# A nanobody against a clostridial HEPN domain protein

A glutamate near the C-terminus marked this site: in the starting model, a tyrosine, a tryptophan and a leucine of the binder all gathered around it. The target was a HEPN domain-containing protein from Clostridia, and the binder was a nanobody. All structures and outcomes here were computed rather than measured, each effect coming from a comparison of predicted interfaces.

Target sequence: MDNLEVFKYRKDALFELIKEAFIEATKAHELLFKEPNGKQNEIIAALYLNKAISLMSAARSLYLSNYEILMRQEIENIFHTFNVFESEFLSNISTGHSHQWTDLEFLKFKESVETFIV

Starting nanobody: QVQLQESGGGLVQPGGSLRLSCAASGDISRIYRMGWYRQSPGKQRELVATIFIDGTAIHVYSVKGRFTISRENAKNAWYLQMNSLKPEDTGVYYCHAEIWRLRESWGQGTQVTVSS

Computed backbone of the complex, before any changes:
Amino acid sequence: MDNLEVFKYRKDALFELIKEAFIEATKAHELLFKEPNGKQNEIIAALYLNKAISLMSAARSLYLSNYEILMRQEIENIFHTFNVFESEFLSNISTGHSHQWTDLEFLKFKESVETFIV
Amino acid sequence: QVQLQESGGGLVQPGGSLRLSCAASGDISRIYRMGWYRQSPGKQRELVATIFIDGTAIHVYSVKGRFTISRENAKNAWYLQMNSLKPEDTGVYYCHAEIWRLRESWGQGTQVTVSS
């Protein structure tokens, strides 16, 4: 496998993990904020968020193991916006503050993924 | 691009049922989430139900147990089965697709009226 094929393979693997994480994060956000109803929805939404966290952790491990060929500021931004979204999500569940901040940070994460990963 | 066409709306008595259909055409391979929204008079459009590419469905609480979103991949279609309809379910129902690269597509809307 030449260097271009290795790059494409590792990039595709990274992007698939991030896309899967984004889908799980979207499920969490939809359930918590489009159906903000009771502790049951919070528990299920947190489970979806936990799946997104696990996928993003795997993505970060793959990224760091291949940093010399994969490093891009756009990918750093994806990890950053996810971390901020995660923090706002958990703060909303624990404090009951308006979900306005979590909605904004979700949009930033969504934009970071969709403008770069495809 | 993706084009969406709704059907199945109409007038129904309280407690009745309707099945909405949405057919997708065009570049449908990049759709990762499909859904139904509704707009009641004087209100903003709101989510009713959504279904992800992996088959996971989420319904808003007000319709949970009464409405079921589903999809039929062979026909590039998704559906909203609406049972135990109430007057407050009255509105224009729109099908929606989220497409990678910050794209989305909306149908033209179909009227659902629940009244005696």
């Amino acid at each position: 496998m030449d260097n271009l094929e290795v790059f494409k393979y590792r990039k595709d693997a990274l992007f698939e993990l991030i896309k899967e994480a984004f889908i799980e994060a979207t499920k969490a956000h939809e359930l918590l904020f489009k159906e903000p109803n009771g502790k049951q929805n919070e528990i299920i939404a947190a489970l979806y968020l936990n799946k997104a966290i696990s996928l993003m952790s795997a993505a970060r491990s793959l990224y760091l193991s291949n940093y010399e060929i994969l490093m891009r500021q756009e990918i750093e931004n994806i990890f950053h916006t996810f971390n901020v979204f995660e923090s706002e999500f958990l703060s909303n569940i624990s404090t009951g503050h308006s979900h306005q901040w979590t909605d904004l940070e979700f949009l930033k994460f969504k934009e970071s993924v969709e403008t770069f990963i495809v | 691009q993706v084009q969406l066409q709704e059907s199945g709306g109409g007038l129904v008595q309280p407690g009745g049922s309707l099945r909405l259909s949405c057919a997708a055409s065009g570049d449908i391979s990049r759709i990762y989430r499909m859904g139904w929204y509704r707009q009641s008079p004087g209100k903003q459009r709101e989510l009713v139900a959504t279904i992800f590419i992996d088959g996971t469905a989420i319904h808003v609480y007000s319709v949970k147990g009464r409405f079921t979103i589903s999809r039929e991949n062979a026909k590039n279609a998704w559906y909203l089965q609406m049972n135990s309809l109430k007057p407050e379910d009255t509105g224009v129902y729109y099908c929606h697709a989220e497409i990678w690269r910050l794209r989305e597509s909306w149908g033209q809307g179909t009227q659902v009226t629940v009244s005696s």

Numbering runs sequentially along each chain and follows no antibody scheme. The glutamate was target E114, met by binder Y32 from CDR1 and W100, R101 and L102 from CDR3. CDR2 lay along the helical stretch from target I23 to L31. Binder R33, D54 and E98 formed salt bridges with target E30, K27 and K110, respectively. Each round made one edit to the parent sequence, meaning the best design up to that point.

## Round 1: L102Y

When L102Y was modeled, the complex was greatly destabilized. The CDR3 leucine had rested against target K110, E111 and E114, with a backbone hydrogen bond to E114. The tyrosine variant could not be placed reliably, so it was only an inference that the ring was too bulky there.

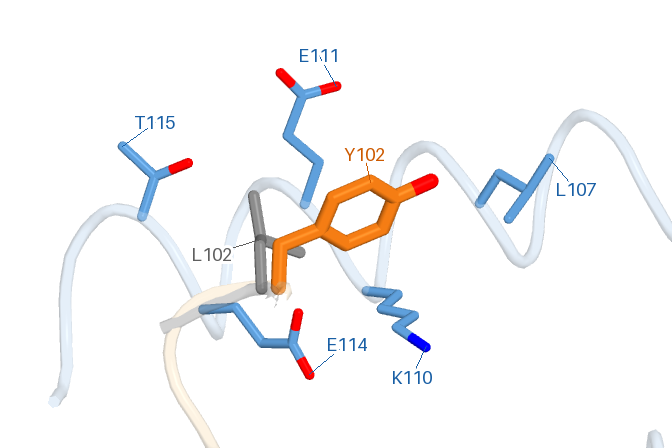
L102Y, with the old side chain in gray, the new one in orange, and target L107, K110, E111, E114 and T115 in blue. The close-ups each come from a single predicted structure, whose polar contacts are dashed; some don't hold up in repeat predictions, and the text doesn't count them.

## Round 2: D54N

D54N was predicted to render the binder far less potent than the parent sequence. This CDR2 aspartate had paired with target K27 while sitting close to the like charge of target E24. The amide kept the shape without the charge, and no dependable binding mode emerged. The salt bridge probably mattered more than any repulsion.

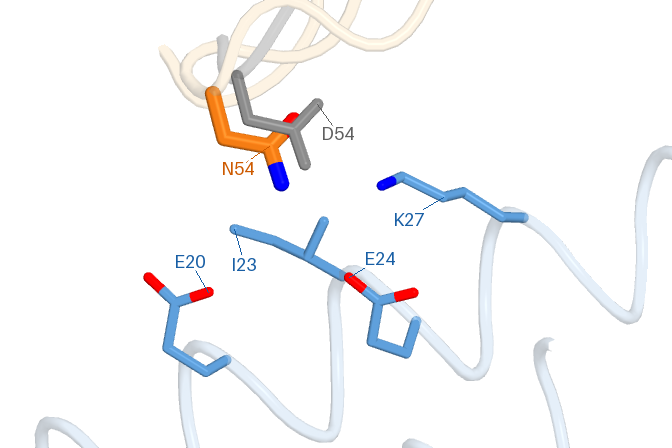
D54N beside target E20, I23, E24 and K27.

## Round 3: L102F

With L102F, the predicted affinity fell. Leucine's fit against target K110, E111 and E114 gave way to an uncertain placement. Since phenylalanine lacks tyrosine's hydroxyl, that group alone was unlikely to explain round 1.

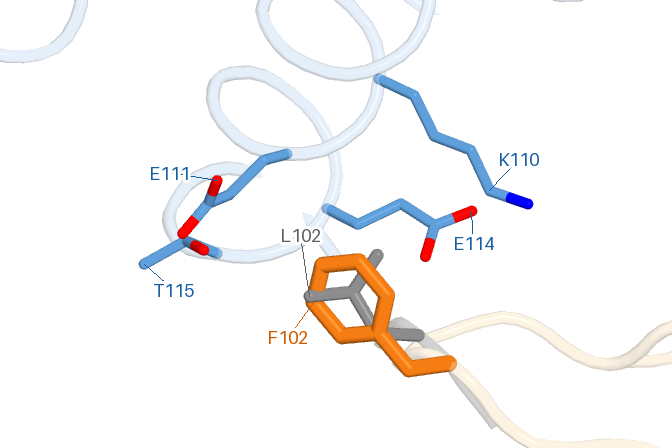
L102F with target K110, E111, E114 and T115.

## Round 4: M34V

M34V was likely beneficial for binding, according to the model, and it entered the parent sequence. Neither side chain at this CDR1 position touched the target consistently, but binder Y32 and W100 both gained packing against target I23. The position usually points into a nanobody's core, so the shorter, branched valine may have adjusted how the loops sat.

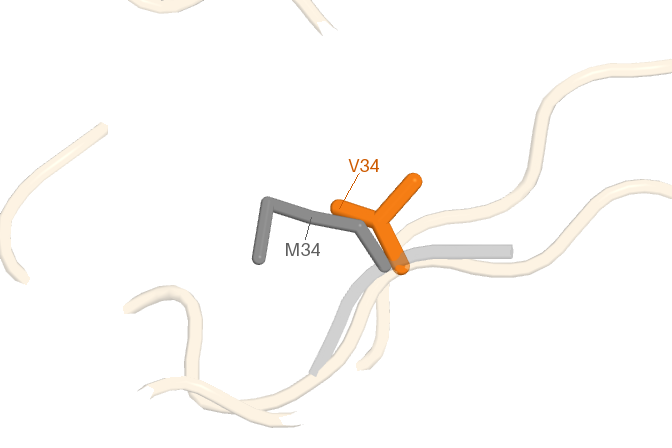
M34V, with no target residue near enough to be drawn.

## Round 5: F52V

F52V sharply weakened predicted binding. The CDR2 ring had covered target I23, T26 and K27, which span one turn of helix, and the valine variant found no convincing position. Valine, though also hydrophobic, was probably too small to reach across that surface.

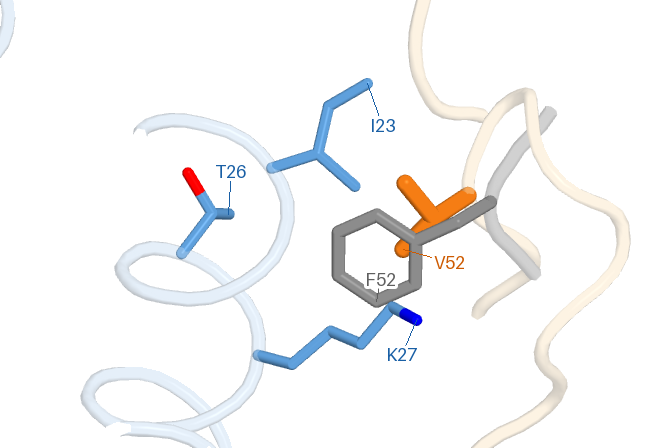
F52V facing target I23, T26 and K27.

## Round 6: W100E

If W100E were made, the model suggested, binding would be severely compromised. In the parent sequence this CDR3 tryptophan lay against target K19, F22, I23 and E114. With glutamate, the docking was unresolved. The edit presumably cost a broad nonpolar contact and also brought a negative charge toward target E114.

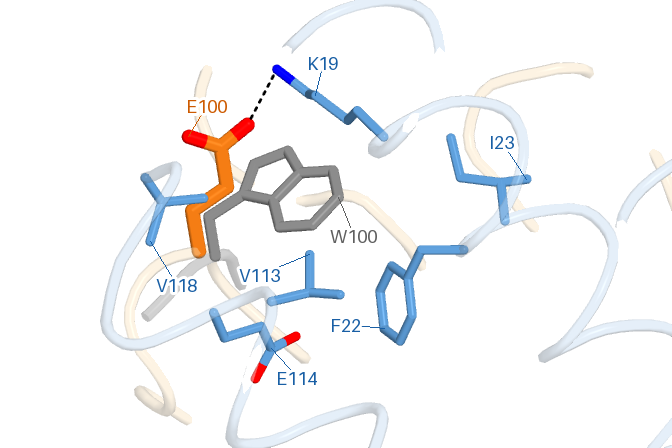
W100E among target K19, F22, I23, V113, E114 and V118.

## Round 7: D54R

When D54R was modeled, the complex was strongly destabilized. Arginine could in principle have paired with target E24, but it also put a positive charge where aspartate had bridged to target K27. No trustworthy arrangement resulted, which again pointed to the lysine as the more important neighbor.

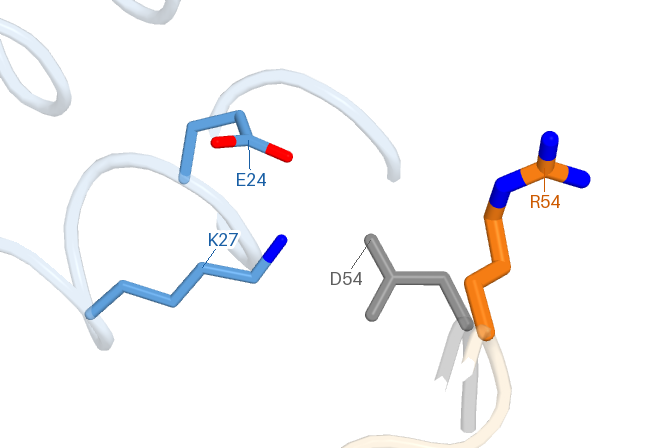
The D54R variant laid onto the earlier design's pose, with target E24 and K27.

## Round 8: Y32R

Y32R was expected to leave the binder much less potent than the parent sequence. The CDR1 tyrosine had packed against target F22, I23 and E114 and hydrogen-bonded to K110 and E114. The arginine variant had no well-defined place on the target. Arginine might seem a natural partner for a glutamate, but it probably replaced the ring poorly and may have been repelled by target K110.

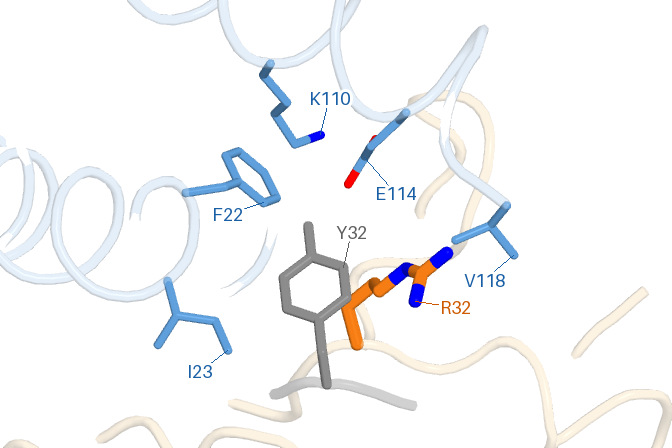
Y32R with target F22, I23, K110, E114 and V118.

## Round 9: R101G

With R101G, the predicted affinity rose, and the edit was carried forward alongside M34V. The CDR3 arginine had leaned on target V118 and made a backbone hydrogen bond to target E114. Glycine kept that bond and gave up the packing, while binder Y61 lost a contact with target N37. These changes did not explain the gain. Glycine's wider range of backbone angles may have let the loop turn with less strain.

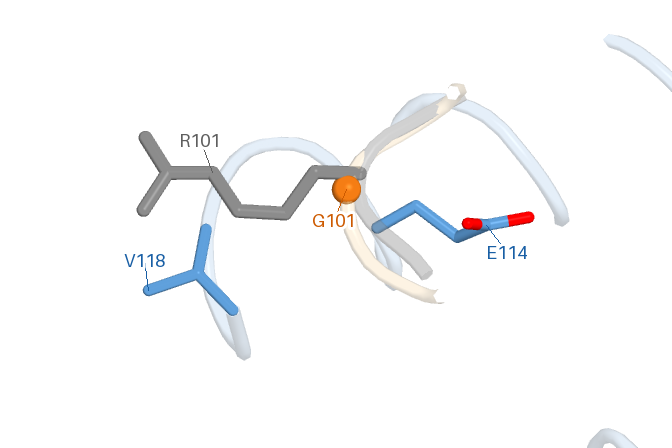
R101G next to target E114 and V118.

## Round 10: T56W

T56W greatly weakened binding in the prediction. The small CDR2 threonine had both hydrogen-bonded to target K27 and lain against it, whereas the tryptophan variant could not be docked with any certainty. The hydroxyl was gone, and an indole may have crowded a lysine already flanked by binder F52 and D54.

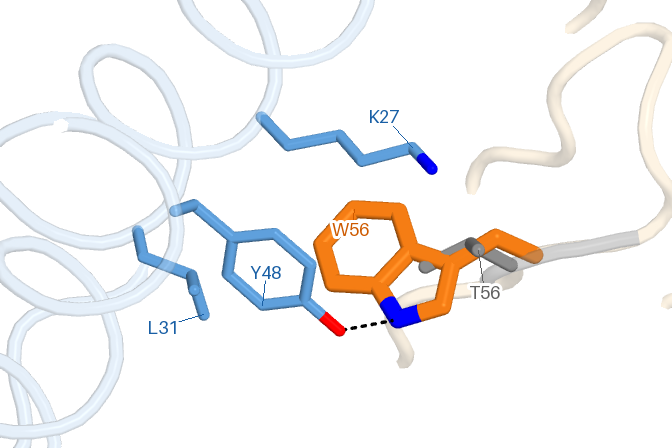
T56W near target K27, L31 and Y48.

## Round 11: L102K

L102K was predicted to be detrimental to binding. By now the leucine contacted target T115 as well as K110, E111 and E114. Lysine formed a salt bridge with target E111 and still touched E114, but lost the remaining packing and the backbone hydrogen bond.

The changes spread around target E114: binder Y32 and W100 stopped packing against it, G101 lost its backbone bond to it, and the like-charged binder E98 came close. The new ion pair apparently could not pay for all that.

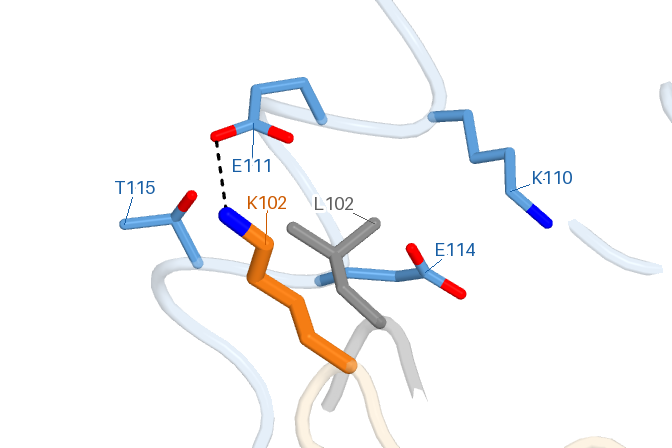
L102K with target K110, E111, E114 and T115.

## Round 12: L102S

If L102S were made, binding would be expected to suffer badly. Serine only grazed target E114 and T115, retaining neither leucine's packing nor its backbone bond. Binder Y32 lost its hydrogen bond to target K110, Y61 its backbone bond to target E35, and W100 its contact with target E114, which binder E98 again approached. A new salt bridge from binder K64 to target E35 did not compensate. Serine seemed too small to keep CDR3 seated.

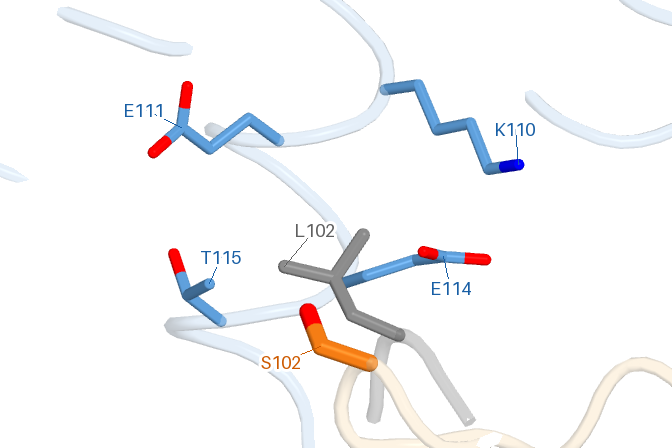
L102S beside target K110, E111, E114 and T115.

## Round 13: D54W

When D54W was modeled, the complex was heavily destabilized. Tryptophan could not replace the salt bridge to target K27, and the binder's position became doubtful. A neutral amide, a cation and a large aromatic had now fared alike, so loss of the carboxylate was the simplest common explanation.

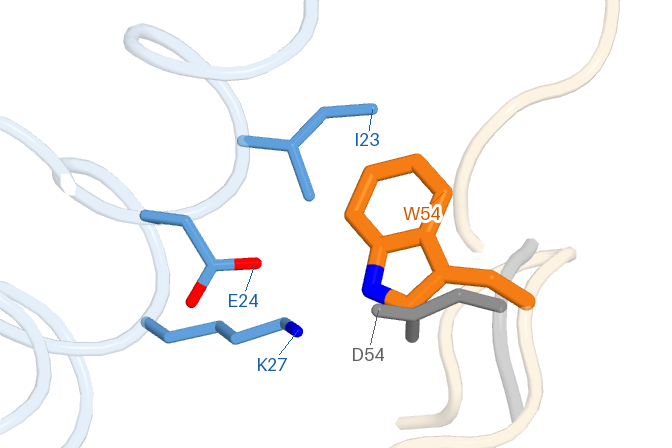
The D54W variant superposed on the earlier design's pose, with target I23, E24 and K27.

## Round 14: L102M

L102M was predicted to make the binder far less potent than the parent sequence. Although the swap is usually conservative, methionine held none of leucine's contacts steadily. Binder Y32 lost its hydrogen bond to target K110 and its packing on target E114, and binder E98 drew near E114. Farther away, binder R33 settled against target T26 and E30 as binder L47 left E30. Hydrophobicity alone seemed insufficient without leucine's branched shape.

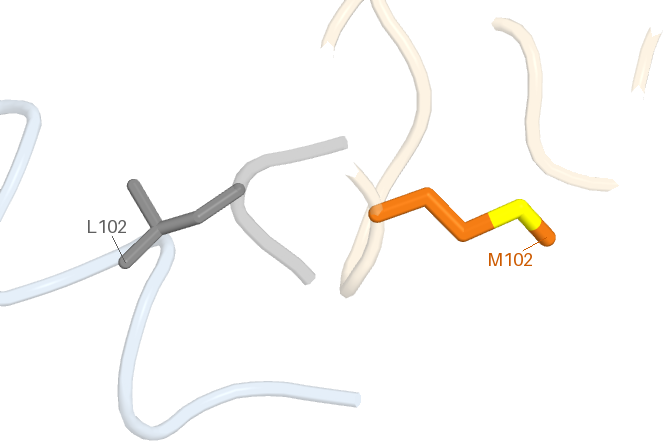
L102M, with the old binder laid onto the new pose and no target residue close enough to be drawn.

## Round 15: L102F

With L102F, now on a parent sequence carrying M34V and R101G, the predicted affinity fell steeply. This time the model could place the ring. It touched target E111 and E114, and the backbone bond survived, but leucine's contacts with target K110 and T115 did not.

Binder Y32 lost its hydrogen bond to target K110, G101 its backbone bond to target E114, and I58 its packing on target L31. Binder E98 again neared target E114. The ring apparently fitted only at the expense of other contacts.

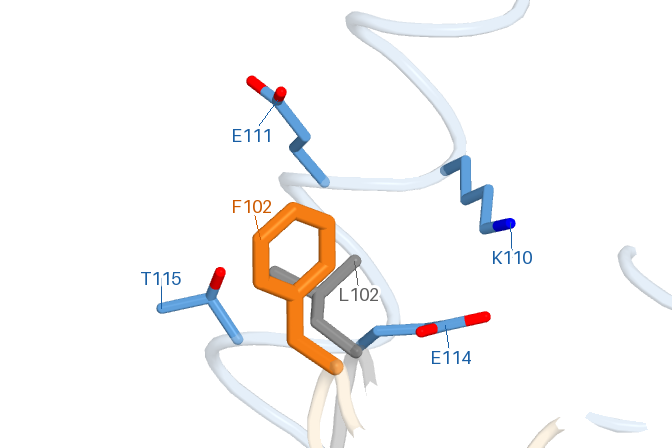
L102F against target K110, E111, E114 and T115.

## Round 16: I53L

I53L was likely about neutral for binding in the model, and it was not kept. The CDR2 isoleucine had only brushed target I23, and leucine made no lasting contact. Binder R33 gained packing on target E30 while binder L47 lost it, and binder Y61 lost its backbone bond to target E35. A side chain so marginal to the interface could plausibly change with little net effect.

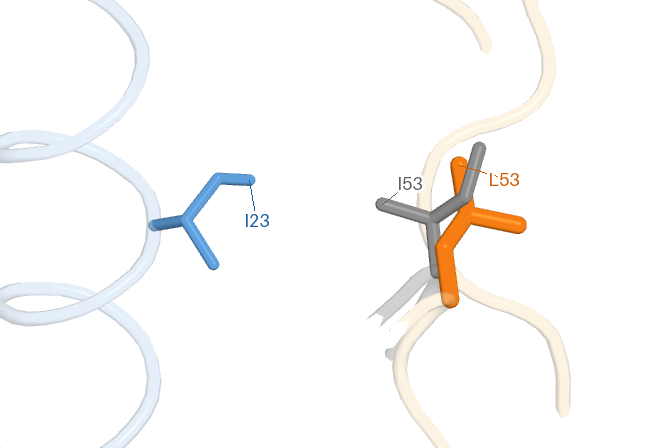
I53L near target I23.

## Round 17: R33K

R33K strengthened predicted binding and was kept. Lysine preserved the salt bridge from CDR1 to target E30, and binder T50 now packed against that glutamate and hydrogen-bonded to it. Binder L47 lost its contact with target E30, and binder E98 came close to target E114. The smaller charged group may have made room for the threonine to share the glutamate.

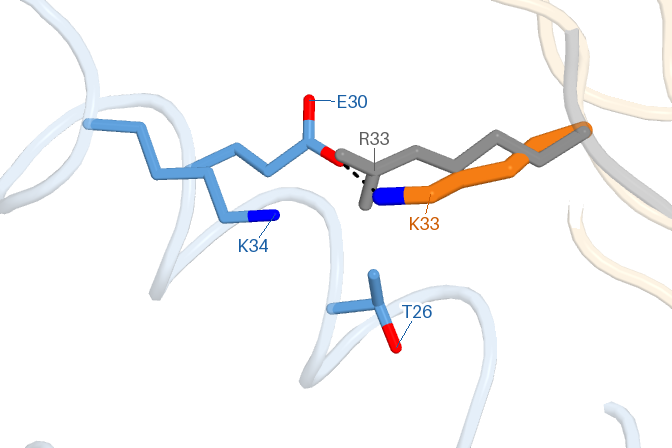
R33K with target T26, E30 and K34.

## The resulting design

The best design combined M34V, R101G and R33K. It was predicted to bind far better than the starting nanobody, and its interface was modeled with confidence.

Final nanobody: QVQLQESGGGLVQPGGSLRLSCAASGDISRIYKVGWYRQSPGKQRELVATIFIDGTAIHVYSVKGRFTISRENAKNAWYLQMNSLKPEDTGVYYCHAEIWGLRESWGQGTQVTVSS

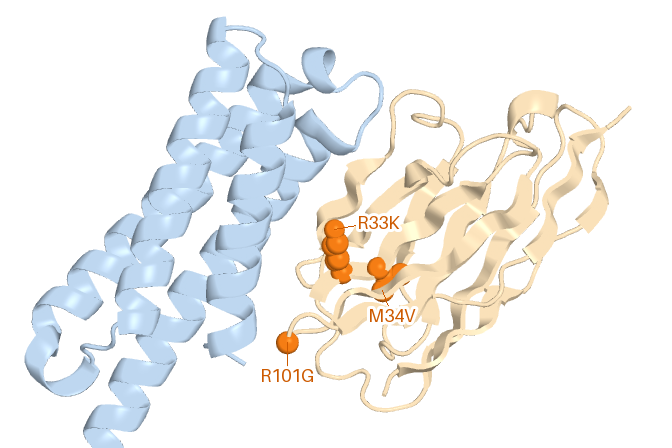
The whole final complex, with the target in pale blue, the binder in pale orange, and the side chains changed by R33K, M34V and R101G as orange spheres.

## What this target wants from a binder

Around target F22, I23, K110 and E114, the predictions favored aromatic packing backed by hydrogen bonds: tyrosine at binder position 32, tryptophan at 100, and backbone bonds from 101 and 102 to target E114. Glycine was preferred to arginine at binder 101. At 102, leucine beat every alternative tried, whether aromatic, charged, small or flexible.

Along the other helical stretch, they favored enclosing target K27 with a phenylalanine ring at binder 52, a carboxylate at 54 and a small hydroxyl side chain at 56. Target E30 was better served by lysine than by arginine at binder 33, with binder T50 alongside. Valine at binder 34 seemed to help indirectly.

The predictions argued against shrinking or charging the aromatic contacts, adding bulk at binder 56, and replacing binder L102 or D54. Nearby like charges were not in themselves a reason to edit: the best design still had binder D54 near target E24 and binder E98 near target E114, each while paired with a target lysine.